The starting design was a 73-residue helical minibinder with no reliably modelled position on its target, a stress-response A/B barrel domain-containing protein from Sordariomycetes. All structures and binding outcomes here were computed, and none was measured.

Target sequence: MPLNRTAPQFILKSLVSTLPRPSNFALKQVNLHLQSIKRLSSYPPSKMSGTRVHRVTMFKLPNPEDQQKLLAAYEQLAKTQSKDGKPYILSLCAGAAADDARAQGYTIVAKSEFASEEDMKYYDTECQAHGELKKTAHGLTLADKPLTVYFSGSPQLSV

Starting binder: SMWERIKREFDRLIREMREVSESGAEELAQIYIAFAKYRESMSSEREKREWEETLVIFLRRVEELIEILRLPI

## Design 1: A34N

A34N left predicted binding essentially unchanged. With either alanine or the more polar asparagine in its second helix, the binder found no dependable placement, so the starting design remained the current lead.

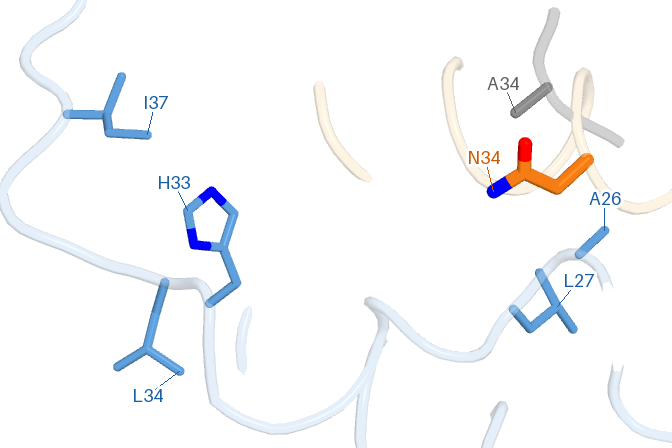
A34N, with the old side chain gray, the new one orange and target residues Ala26, Leu27, His33, Leu34 and Ile37 blue. These views use one predicted model apiece and draw its polar contacts as dashes; the text goes by what most predictions agree on, which may be fewer bonds.

## Design 2: E27F

With E27F, computed binding went up. The binder now had a defined position, with Phe27 of its second helix against the target's Gln9, Leu12, Lys13 and Leu34. An aromatic ring probably suited those leucines better than a charged glutamate did. This became the current lead.

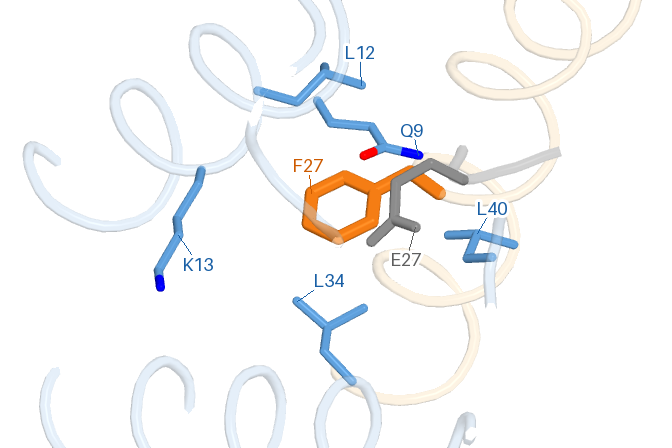
E27F with target Gln9, Leu12, Lys13, Leu34 and Leu40.

## Design 3: V20I

V20I improved predicted binding and was carried forward. In the binder's first helix, valine had only grazed the target's Thr125, whereas isoleucine, one carbon larger, rested against it. The backbone of binder Leu71 also gained a hydrogen bond to target Lys134. Together these apparently outweighed losses elsewhere, including hydrogen bonds to target Glu126 and Thr18.

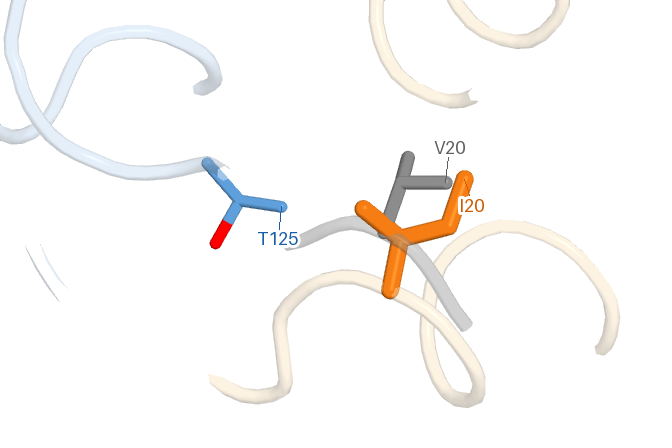
V20I beside target Thr125.

## Design 4: L65Q

Predicted binding improved greatly with L65Q, which joined the current lead. In the binder's third helix, leucine had touched target Ile11 and Leu12, while glutamine kept only Ile11. However, binder Val62 now reached Leu12 and binder Leu69 reached Ile11, as contacts with target Thr18, Leu19 and Pro20 fell away. The benefit may have come from reseating the helix.

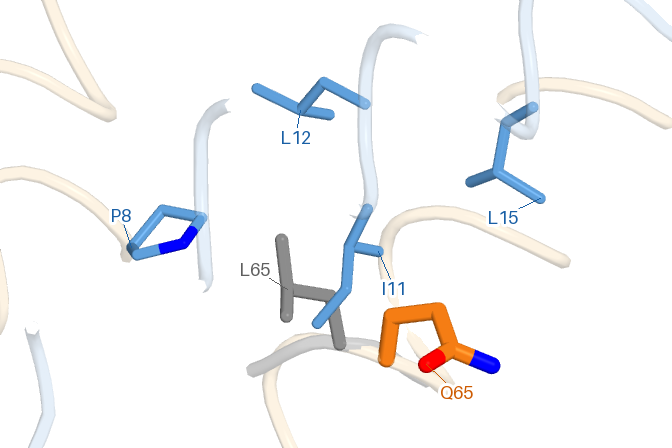
L65Q with target Pro8, Ile11, Leu12 and Leu15.

## Design 5: E50Q

E50Q made no appreciable difference to computed binding and was set aside. The glutamate, in the binder's third helix, had merely brushed target Arg21, and glutamine made no lasting contact. That charge seemed to contribute little.

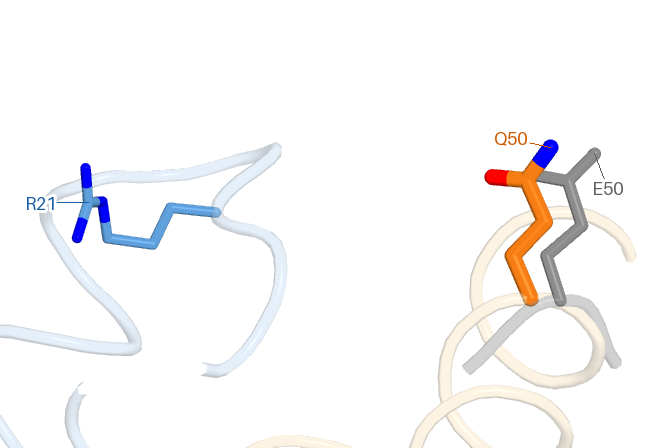
E50Q near target Arg21.

## Design 6: L69M

L69M sharply reduced predicted binding. Like leucine, methionine in the binder's third helix touched target Pro8 and Ile11 and kept a backbone hydrogen bond to Lys134. Yet binder Ile20 and Leu71 lost their backbone hydrogen bonds to target Thr125 and Lys134, respectively. The longer, unbranched chain may have disturbed its surroundings, so leucine stayed.

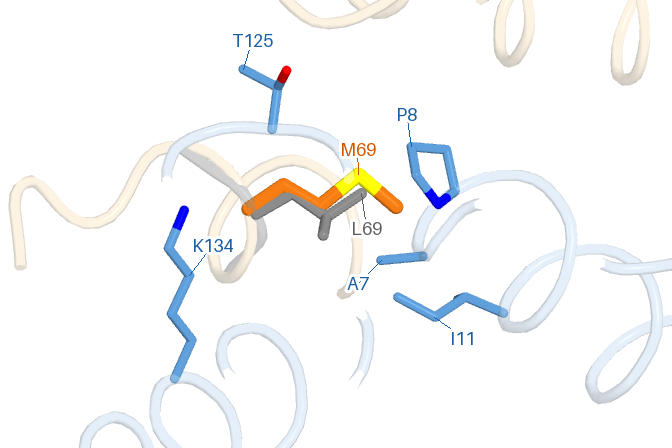
L69M with target Ala7, Pro8, Ile11, Thr125 and Lys134.

## Design 7: F27E

Computed binding fell steeply with F27E, which restored the original residue. Glutamate still reached target Gln9, Leu12 and Leu34 and added Ile37, but lost Lys13, while binder Leu71 lost its hydrogen bond to target Lys134. Placing a charge among greasy side chains was probably costly, and Phe27 was retained.

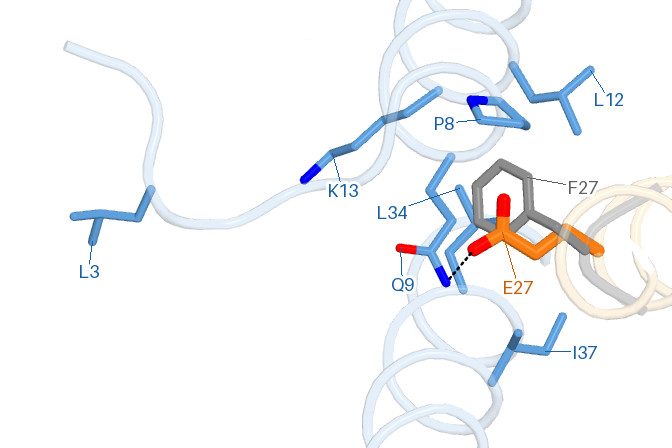
F27E with target Gln9, Leu12, Lys13, Leu34 and Ile37.

## Design 8: S21Y + A34S + E50N

Under S21Y + A34S + E50N, predicted binding was much reduced. In a binder loop, Tyr21 traded serine's hydrogen bond to target Glu126 for bonds to Lys134 and the Asp124 backbone. Binder position 34 moved from target Val30 to Ala26, and Asn50 had no stable partner. The backbone hydrogen bonds of binder Ile20 and Leu71 disappeared too. Tyrosine may have crowded that area, but its effect was not isolated, and none of the three was kept.

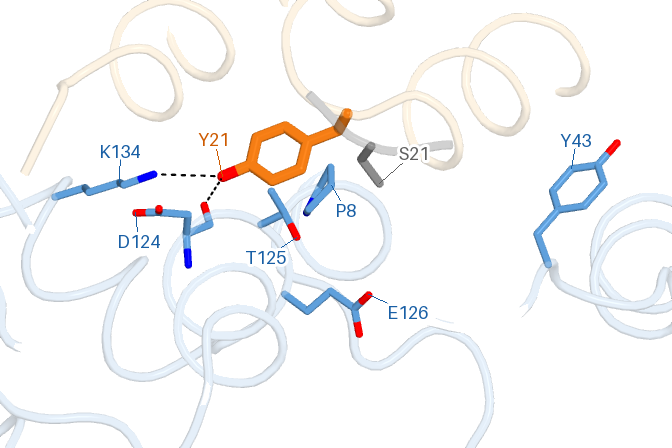
S21Y with target Pro8, Asp124, Thr125, Glu126 and Lys134.

## Design 9: E50Q + T54W + R61E

E50Q + T54W + R61E, all in the binder's third helix, raised computed binding and became the current lead. Threonine had scarcely reached target Leu19, but the broad Trp54 ring lay against Leu19 and Arg21 and hydrogen-bonded to the Pro20 backbone. Binder Glu61 kept arginine's contact with target Leu15 and added Leu19, while Gln50 skimmed target Asn24 and Phe25. Binder Tyr38 also gained a hydrogen bond to the target's Ala26 backbone. Since E50Q alone had been neutral, the other substitutions probably mattered more, though their shares could not be separated.

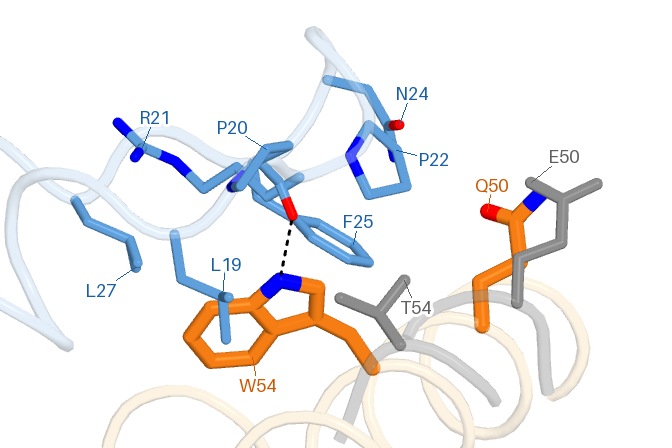
T54W and E50Q with target Leu19, Pro20, Arg21, Asn24 and Phe25.

## Design 10: F58V

F58V caused a large drop in predicted binding and was discarded. Phenylalanine in the binder's third helix had covered target Leu15, Val16 and Leu19, whereas valine only just reached Leu19. The binder shifted, losing contacts with target Pro8, Leu12 and Thr125. This hydrophobic patch seemed to need the larger side chain.

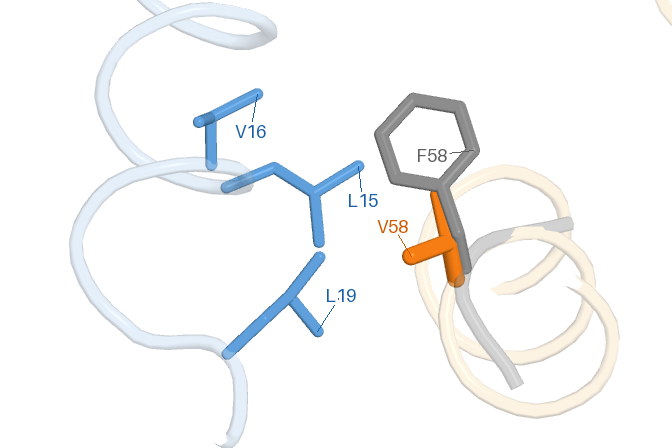
F58V with target Leu15, Val16 and Leu19.

## Design 11: I20T

Predicted binding was greatly reduced by I20T. Threonine still touched target Thr125, but the backbone hydrogen bond there was lost, as was the one from binder Leu71 to target Lys134. Isoleucine stayed, having now outperformed both valine and threonine, perhaps because its extra nonpolar bulk seated the binder more snugly.

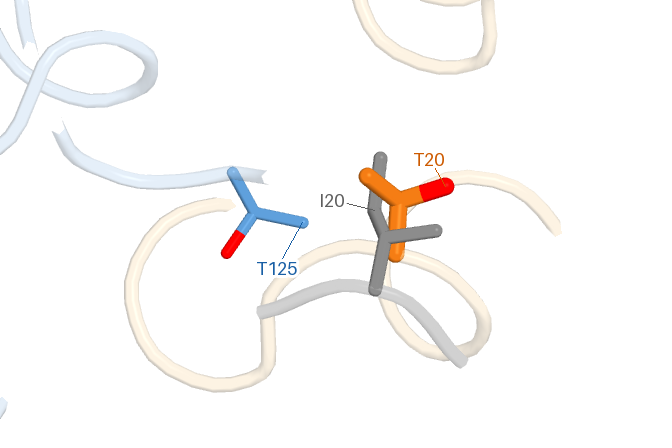
I20T beside target Thr125.

## Design 12: G24M + Y38E + I68N

With G24M + Y38E + I68N, computed binding plunged, and the binder could no longer be placed reliably. In the current lead, binder Gly24 had sat close to target Pro8 and Leu12, Tyr38 against Phe25, Ala26 and Leu27, and Ile68 against Lys134, Lys135 and His138. Added bulk at the first site or lost hydrophobic surface at the others could have been responsible. All three were dropped.

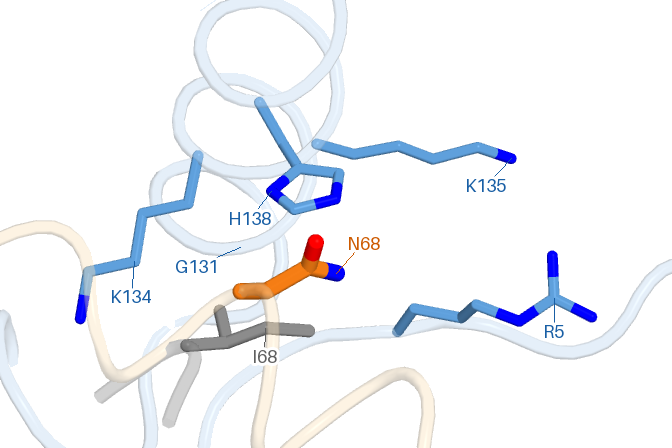
I68N with target Lys134, Lys135 and His138.

## Design 13: L71M

Predicted binding held steady with L71M. In the binder's terminal loop, methionine preserved the backbone hydrogen bond to target Lys134 and the contacts with Lys134 and His138, and added Ala137. Either hydrophobic side chain seemed adequate, and the current lead kept leucine.

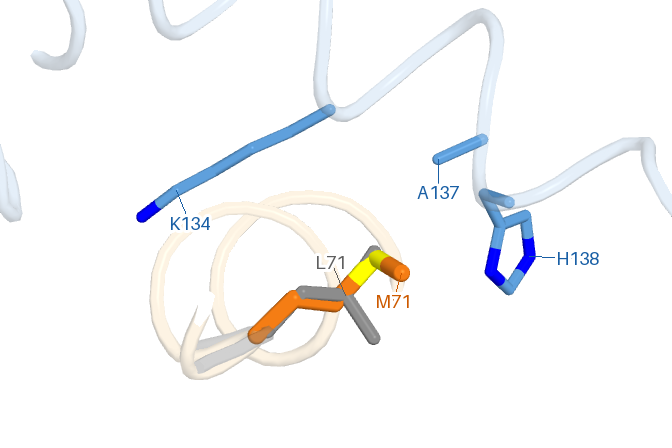
L71M with target Lys134, Ala137 and His138.

## Design 14: L28R + Q65E + I68V

L28R + Q65E + I68V lowered computed binding severely and left the binder without a settled position. Charges had replaced binder Leu28 and Gln65, which had touched target Leu12 and Ile11, respectively, and valine shortened the side chain facing target Lys134, Lys135 and His138. Charge against a hydrophobic surface was a plausible cause, but no single substitution could be blamed. The set was dropped.

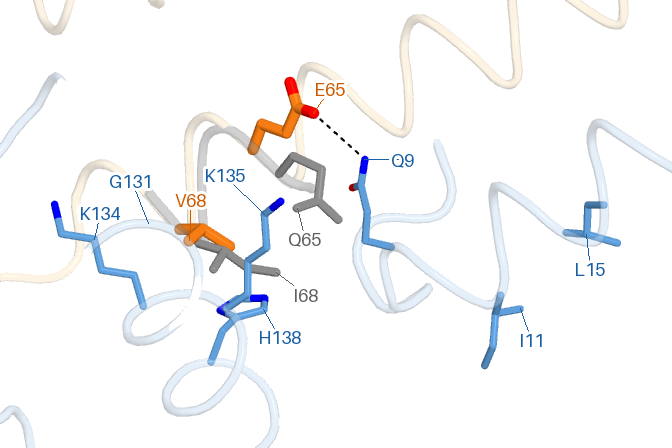
I68V and Q65E with target Ile11, Leu15, Lys134, Lys135 and His138.

## Design 15: Q30K

Computed binding went far down with Q30K, so glutamine stayed. Both side chains met target Ile37 from the binder's second helix, but with lysine, binder Met17, Ser21 and Ile31 lost their contacts with target Leu12, Pro8 and Val16, respectively. The local contacts did not explain this wider loosening.

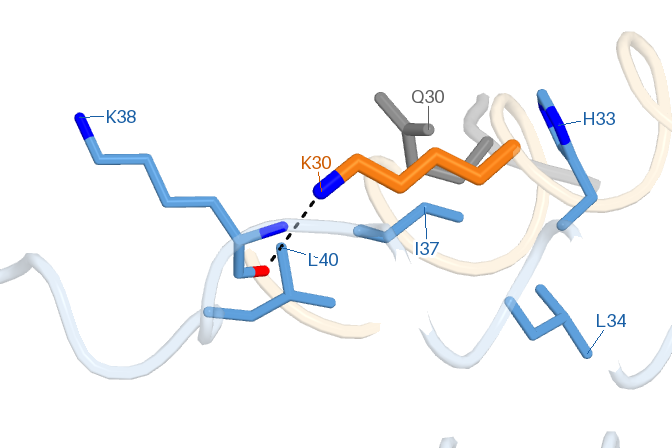
Q30K with target His33, Leu34, Ile37, Lys38 and Leu40.

## Design 16: E26I

E26I left predicted binding about level and was not adopted. Neither glutamate nor isoleucine at this spot in the binder's second helix touched the target consistently, so the added hydrophobic surface apparently had nothing to cover.

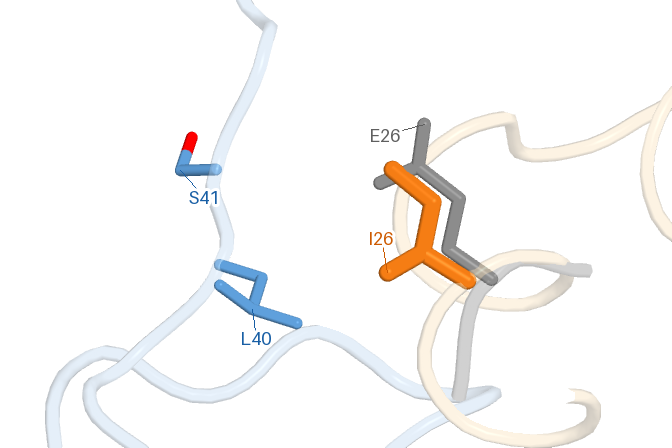
E26I near target Leu40 and Ser41.

## Design 17: L69F

With L69F, predicted binding was strongly reduced. The ring kept leucine's contacts and added target Ala7, but binder Ile20 and Leu71 lost their backbone hydrogen bonds, just as with methionine. Leucine was retained, and the site appeared to select for its shape as well as its hydrophobicity.

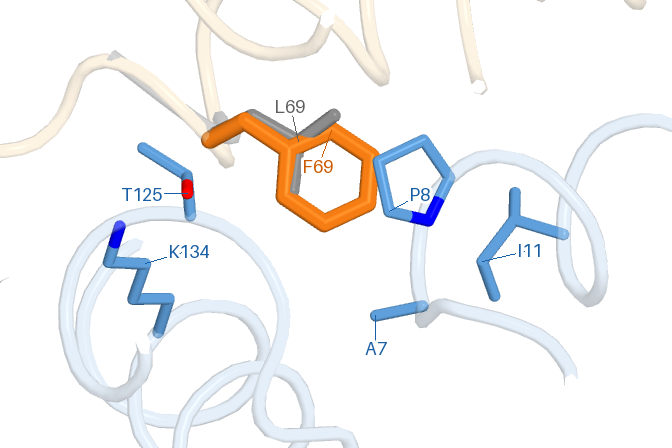
L69F with target Ala7, Pro8, Ile11, Thr125 and Lys134.

## Design 18: E26Q

Computed binding was much the same with E26Q, and the current lead stood. Glutamine made only a glancing contact with target Leu40, again suggesting that binder position 26 lay at the margin of the interface.

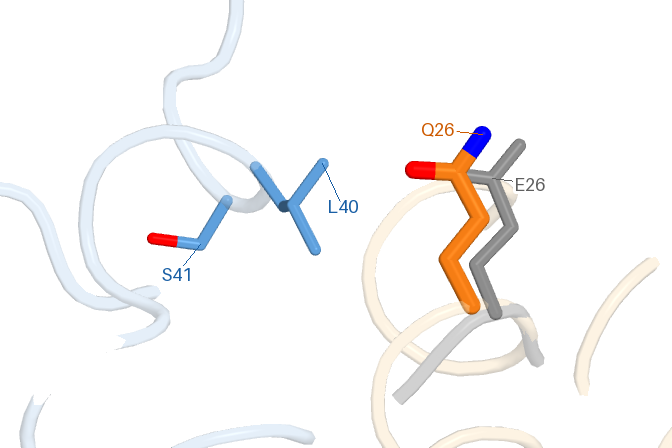
E26Q near target Leu40 and Ser41.

## What the target wanted

The best was design 9, carrying V20I + E27F + E50Q + T54W + R61E + L65Q. It had a confidently modelled interface and far better predicted binding than the start.

Final binder: SMWERIKREFDRLIREMREISESGAEFLAQIYIAFAKYRESMSSEREKRQWEEWLVIFLREVEEQIEILRLPI

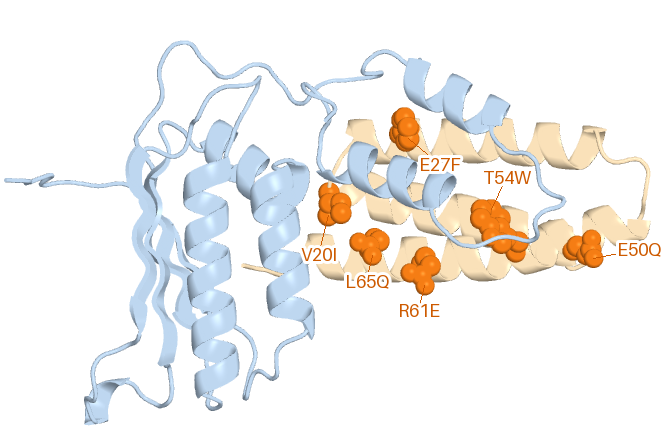
The whole final complex, with the target pale blue, the binder pale orange and side chains that differ from the start as orange spheres.

The predictions favored aromatic side chains over the target's hydrophobic helical surface: binder Phe27 against target Leu12 and Leu34, and binder Phe58 against target Leu15, Val16 and Leu19. Binder Trp54 and Tyr38 extended this cover over the target loop from Leu19 to Leu27, although neither was tested alone.

Elsewhere they favored a precise fit, with binder Ile20 at target Thr125, and binder Leu69 and neutral Gln65 at target Ile11. The backbone hydrogen bonds from binder Ile20 to target Thr125 and binder Leu71 to target Lys134 were repeatedly missing when predicted binding fell, even where the substituted residue gained contacts.

Binder positions 26, 50 and 71 tolerated the single substitutions tried. The predictions argued against glutamate at binder position 27, lysine at 30, smaller residues at 20 or 58, and methionine or phenylalanine at 69. Less certainly, they also disfavored bulk at binder positions 21 and 24, charge at 28, 38 and 65, and replacing Ile68.